The nanobody covers a mostly helical face of a carrier domain-containing protein, where exposed leucine, methionine, phenylalanine and valine side chains lie between a polar loop and several acidic residues. Every structure and outcome here is a prediction, and none comes from a binding experiment. Numbering is sequential along each chain, rather than by an antibody scheme.

Target sequence: MNKGPVTDEAICQIIGSVIPKAAARGGITPDMDLRADLGIDSLALMSIVFVLEEQVGIDAFSKVEQFVGAEAVSDIIDIVRQS

Starting nanobody: QVQLVESGGGPVEAGGSLRLSCAASGRTSDKMLYAWFRQAPGKEREFLSVLIWDLNATSIADSVKGRFTMSRDPAKITVYLQMNGLKPEDTAVYYCAALRNGYFSSYEEMLRSFDWGQGTQVTVSS

Folding the sequences together gives this model.
């Protein structure tokens, strides 16, 4: 487990891990819209929160309100970095 | 609509354990989130834990981590809250809630979209 600062790439990989492989094809970039580009619904979003807690070690559960309000991948990255 | 019936509450001595149950019926699906909340007198409803049904994946609030565990019975549409090491400050009405998969633009919209049980009282004596 990497103990250094989490990278934008690592966060994008986590997001890709909770959506169908077809939706993640071509990679995930910070400017992508969570709903329109990636089809992330409430189940996928909560899965992202769970994986972030486990792999990054942030208290994502306490930030669930911010995650629900996120529109783009960059918003997820910003929430994670504020931890 | 999903109907939710909690049970298993009651009086318990500090240090004791209880297992709350929540039976879901009606228009359920595998694409559901189930959650436990509690509300102590004079306080706002506190979010305790969530389970993603299809994945059997759970998360639990730091305030009760290590003492409370959420689980499900895959043979029924039933979720549980196992509460160990109970303290007087755990005294509250405990609510089961269910949320259908969807898209929400705010936390408030999400909270309004839960179906709620009537609650079960847990009273922890010192």

At the start, the binder's CDR1 lies against target Leu43 and Met46, while CDR2 and nearby framework cover Phe50 and Phe61. CDR3 reaches both the region from Arg35 to Leu43 and the helix bearing Val64, Glu65 and Val68. Changes are always in the binder, and each trial is built on and compared with the best design so far.

Trial 1, G102S, scores below the starting design. Gly102 in CDR3 hydrogen-bonds through its backbone to both the backbone and side chain of target Ser42. Serine could offer the same backbone bonds, but the variant has no reliably placed complex to show what goes wrong.

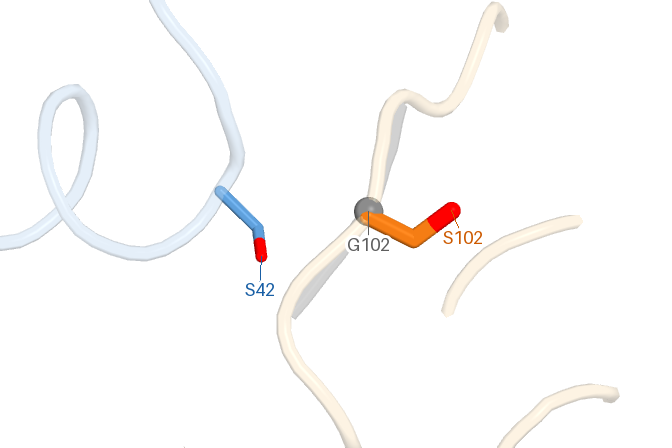
G102S beside target Ser42, with the old side chain in gray, the new one in orange and target residues in blue. Dashes in these pictures mark polar contacts in a single prediction; the discussion ignores those that don't recur across predictions.

Trial 2, Y107P, is a predicted loss. Tyr107 in CDR3 rests against target Val64 and Glu65. The variant's placement is uncertain, but proline plausibly falls short because it lacks the ring's reach and constrains the backbone.

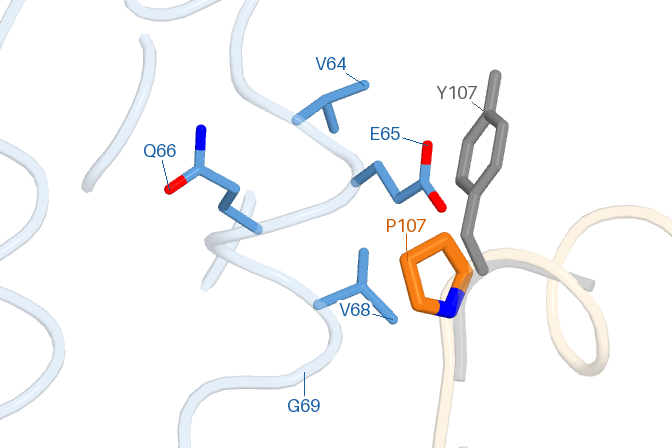
Y107P laid onto the earlier pose, near target Val64, Glu65 and Val68.

In trial 3, L33D is inferior by the score. Leu33 in CDR1 meets target Leu43 and Met46. No dependable pose emerges for aspartate, whose charge is probably costly to bury against two nonpolar side chains.

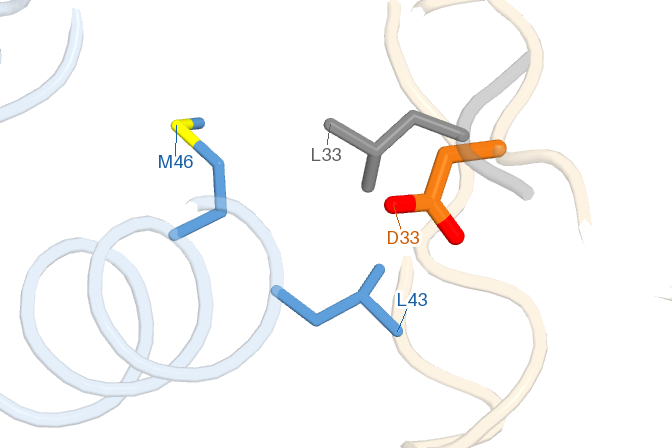
L33D laid onto the earlier pose, facing target Leu43 and Met46.

Trial 4, F104M, scores below the starting design. Phe104 in CDR3 lies against target Ser42, and its backbone hydrogen-bonds to Arg35. Methionine stays hydrophobic but leaves the docking unresolved, suggesting that the flat, rigid ring matters.

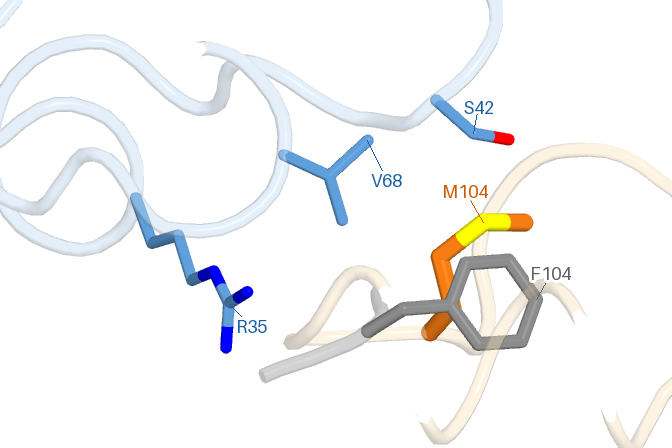
F104M laid onto the earlier pose, with target Arg35, Ser42 and Val68.

Trial 5, F104P, is also a predicted loss, again without a trustworthy pose. Like methionine, proline gives up the ring next to target Ser42, and it may also bend the backbone that meets Arg35.

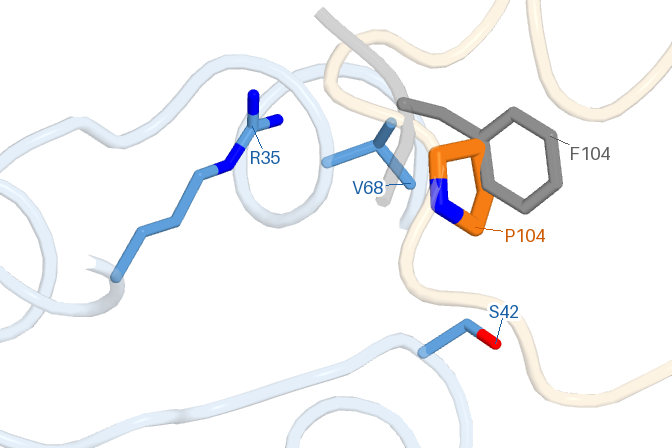
F104P laid onto the earlier pose, with target Arg35, Ser42 and Val68.

With T58A, trial 6 scores above the starting design, which it replaces as the best design so far. This CDR2 position only grazes target Phe50 as either threonine or alanine, so the contacts do not explain the gain.

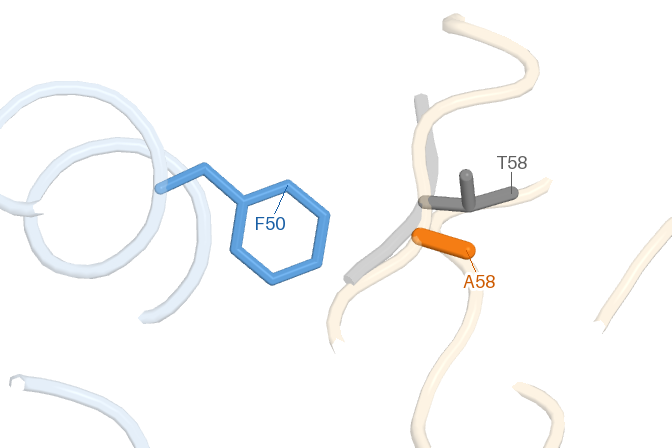
T58A near target Phe50.

Trial 7, G102S/F114M, brings a large predicted loss. Gly102 bonds to target Ser42, whereas Phe114 in CDR3 has no consistent contact with the target. Losing that ring might disturb the loop's own support, but the variant cannot be placed confidently and F114M is never tested alone.

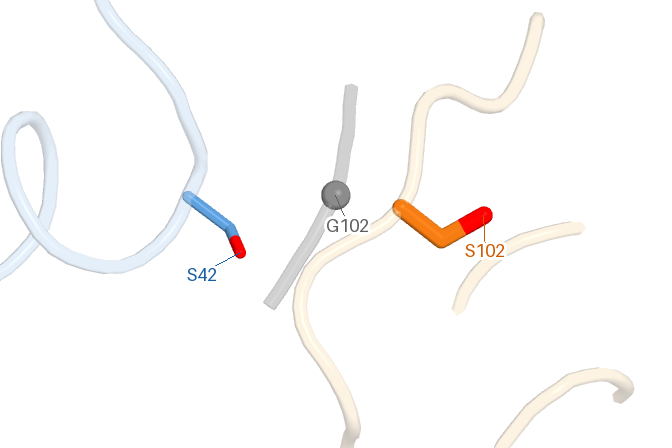
G102S laid onto the earlier pose, beside target Ser42.

Trial 8 applies G102S alone to the Ala58 design and is inferior by the score. With the pose again uncertain, the fate of the backbone bonds to target Ser42 is unknown.

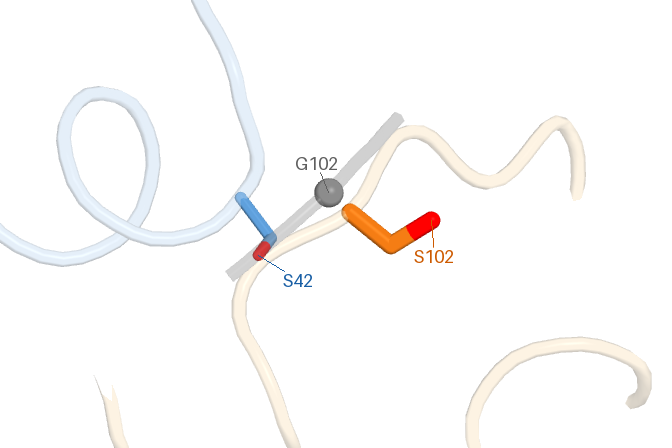
G102S next to target Ser42.

In trial 9, G102S/Y103W scores far below the best design so far. Tyr103 in CDR3 fits against target Arg35, Ile40 and Asp41 and hydrogen-bonds to the backbone of Gly39. No reliable complex is predicted. Since the drop exceeds that for G102S alone, tryptophan probably adds to the trouble, perhaps through its extra bulk and missing hydroxyl.

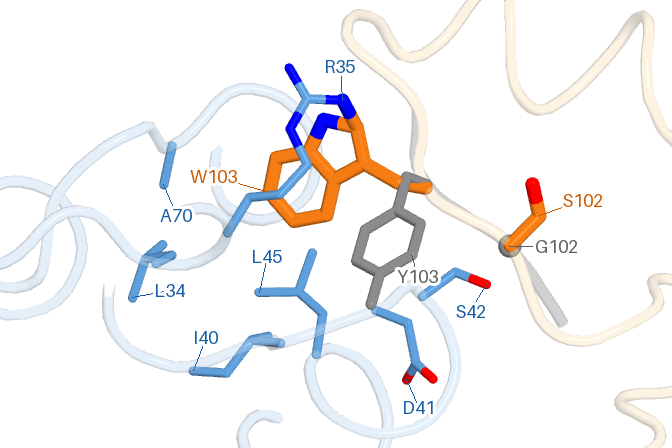
G102S/Y103W with target Arg35, Ile40, Asp41 and Ser42.

Trial 10, Y107W, is superior by the score and is carried forward with Ala58. In the Ala58 design, Tyr107 contacts only target Glu65. Tryptophan spans Val64, Glu65 and Val68 and hydrogen-bonds to Glu65, while binder Tyr103 gains packing against target Gly39. The indole seems well suited to this helix, offering a broad face to the valines and an NH donor to the acid.

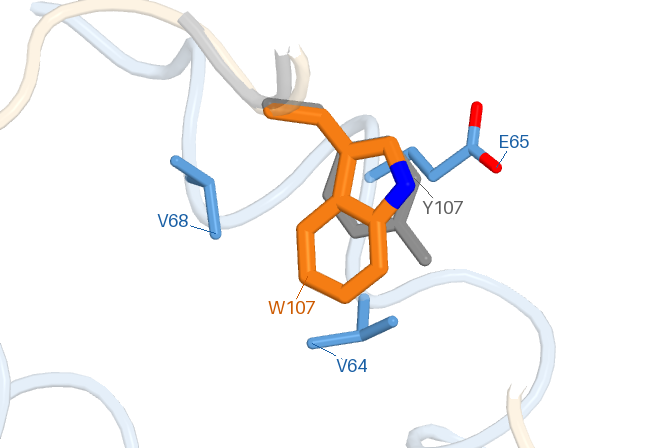
Y107W against target Val64, Glu65 and Val68.

Trial 11, G102E/S105V, is far inferior by the score. Gly102 bonds to target Ser42, and Ser105 in CDR3 only brushes Arg35, Val68 and Gly69. The long glutamate or the branched valine could upset the loop, but the pose is unresolved and neither change is isolated.

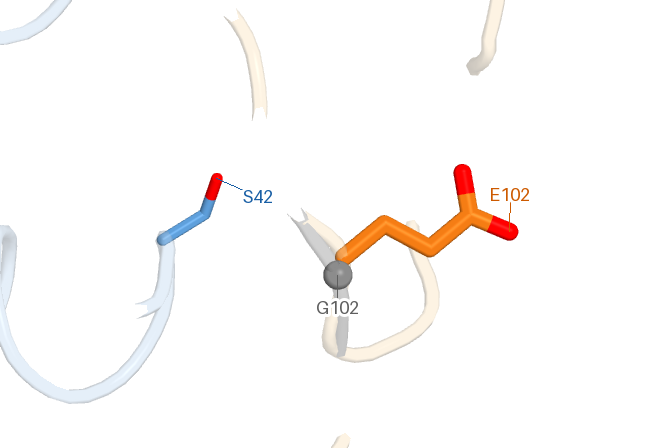
G102E beside target Ser42.

For trial 12, N101M, the predicted loss is large. Asn101 in CDR3 hydrogen-bonds to the side chains of target Asp41 and Ser42 and the backbone of Ser42 and Leu43, and also packs against Asp41 and Leu43. The variant has no convincing placement. A long nonpolar side chain probably fits poorly at this polar start of a helix.

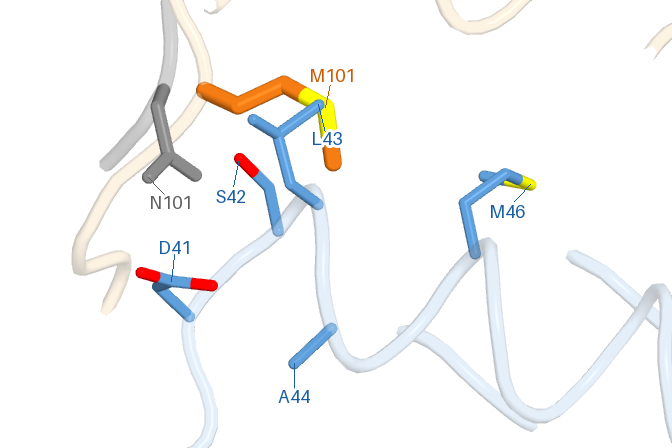
N101M laid onto the earlier pose, near target Asp41, Ser42 and Leu43.

Trial 13, A58Y/G102D, is a predicted gain, and both changes join Trp107 in the best design so far. Tyr58 skims target Phe50 just as alanine did, and Asp102 keeps glycine's backbone bonds to Ser42. The contacts therefore leave the gain unexplained, but they do show that position 102 can accept a side chain.

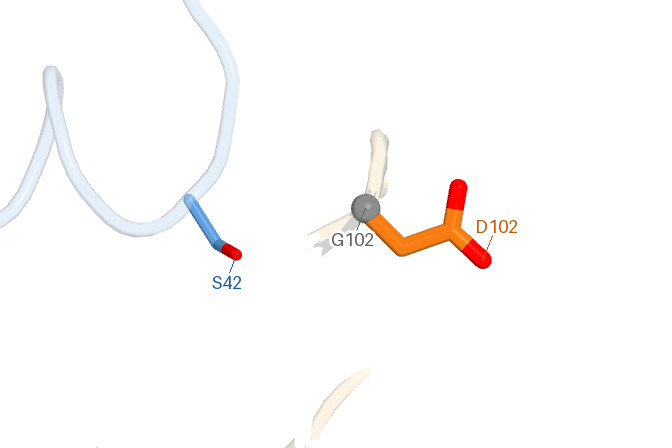
G102D beside target Ser42.

Trial 14, S59T, scores below that design. Ser59 in CDR2 touches target Phe50 and hydrogen-bonds to Glu53. Threonine keeps Phe50, adds target Ala60 and Phe61, and trades the Glu53 bond for one to the Phe61 backbone. Meanwhile binder Val50 loses its packing against target Met46, Phe50 and Phe61. The extra methyl may shift CDR2, gaining local contacts at the expense of the hydrophobic center.

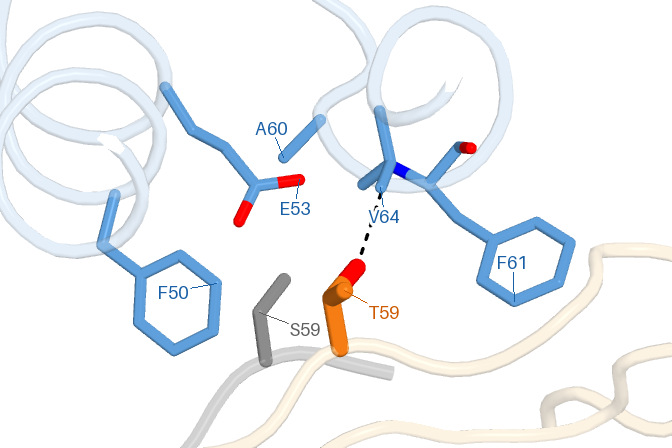
S59T among target Phe50, Glu53, Ala60 and Phe61.

In trial 15, A57R/W107Y is far inferior by the score. Arg57 in CDR2 keeps alanine's contact with target Phe50 and adds a salt bridge to Glu54. However, Tyr107 gives up target Val64, Val68 and the hydrogen bond to Glu65, and binder Val50 loses target Met46. Trial 10 suggests that the return to tyrosine contributes. Arginine's own effect is unknown, though its salt bridge does not rescue the pair.

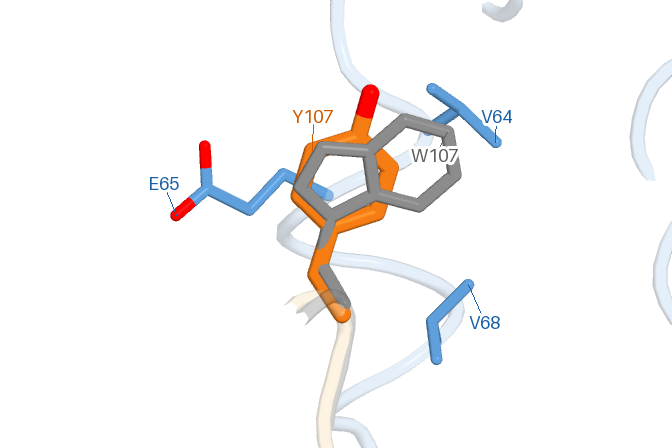
W107Y near target Val64, Glu65 and Val68.

Trial 16, D102S, scores about level with the best design so far, so Asp102 stays. Serine preserves the same backbone bonds to target Ser42, and the carboxylate appears dispensable. Serine's earlier losses thus seem to depend on the surrounding design, which now contains Tyr58 and Trp107.

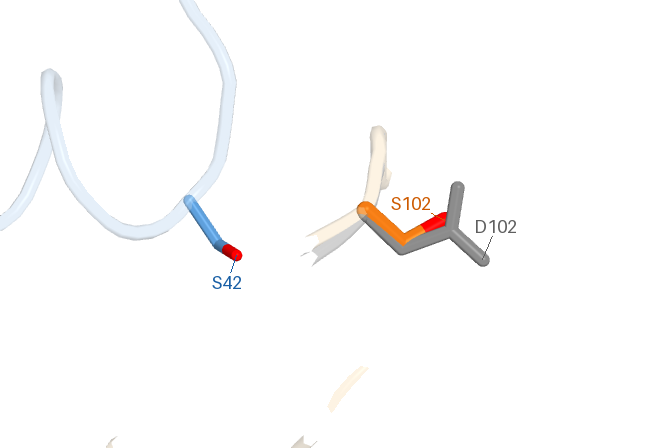
D102S beside target Ser42.

Trial 17, N101P/W107Y, is roughly even by the score and is not adopted. Pro101 loses all of asparagine's hydrogen bonds and keeps only the packing on target Leu43, while Tyr107 retreats to Glu65. Elsewhere, binder Leu33, Ser59 and Asp62 gain contact with target Ser42, Phe61 and Asp59, respectively, but binder Val50, Ile52 and Ser59 all leave target Phe50. Compact, rigid proline may permit a different seating that methionine does not, although the contacts do not really explain the tie.

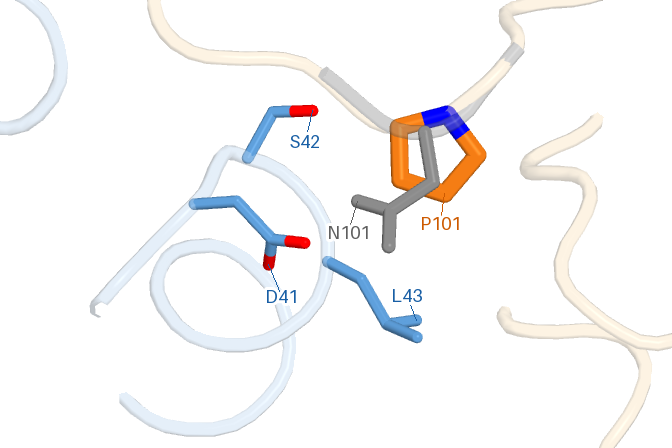
N101P with target Asp41, Ser42 and Leu43.

Trial 18, I52E/Y58M, scores far below the best design so far. Ile52 in CDR2 nestles among target Leu43, Met46, Ser47 and Phe50, whereas Tyr58 is only at the fringe of Phe50. The variant gives no credible pose. Burying glutamate in this mostly nonpolar patch is a likely cause, but the two changes are not separated.

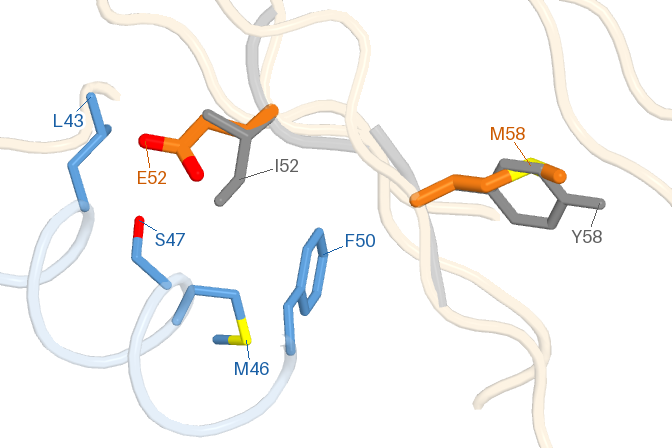
I52E/Y58M laid onto the earlier pose, facing target Leu43, Met46, Ser47 and Phe50.

The overall best is the design from trial 13, which differs from the start by T58Y/G102D/Y107W. It scores far above the starting nanobody, and its interface is predicted with confidence.

Final nanobody: QVQLVESGGGPVEAGGSLRLSCAASGRTSDKMLYAWFRQAPGKEREFLSVLIWDLNAYSIADSVKGRFTMSRDPAKITVYLQMNGLKPEDTAVYYCAALRNDYFSSWEEMLRSFDWGQGTQVTVSS

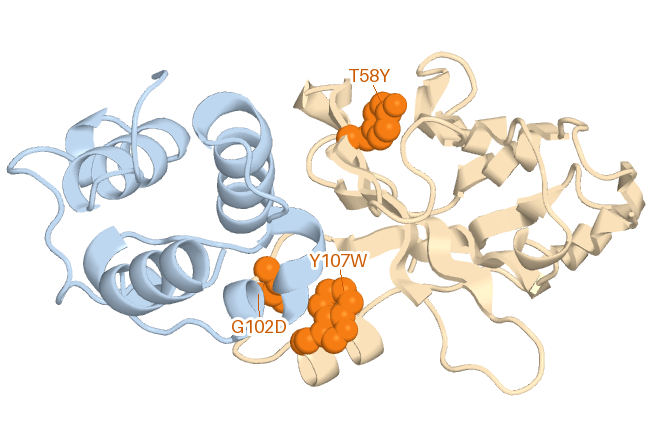
The final complex, with the target in pale blue, the binder in pale orange and the side chains that differ from the start as orange spheres.

The predictions favor nonpolar cover for target Leu43, Met46, Phe50 and Phe61, supplied chiefly by binder Leu33, Phe47, Val50 and Ile52, with a small Ser59 reaching target Glu53. At the helix bearing target Val64, Glu65 and Val68, they favor Trp107, a broad aromatic that also donates a hydrogen bond. Around target Arg35 to Leu43, they favor the rings of binder Tyr103 and Phe104, the polar Asn101, and a backbone at 102 that bonds to target Ser42. Aspartate and serine do about equally well at 102 in the final design, and the role of peripheral position 58 remains unexplained.

The predictions argue against acids facing the hydrophobic patch, methionine at 101 or 104, proline at 104 or 107, threonine at 59 and probably tryptophan at 103. A new contact, even a salt bridge, is no assurance of a predicted gain when packing is lost elsewhere.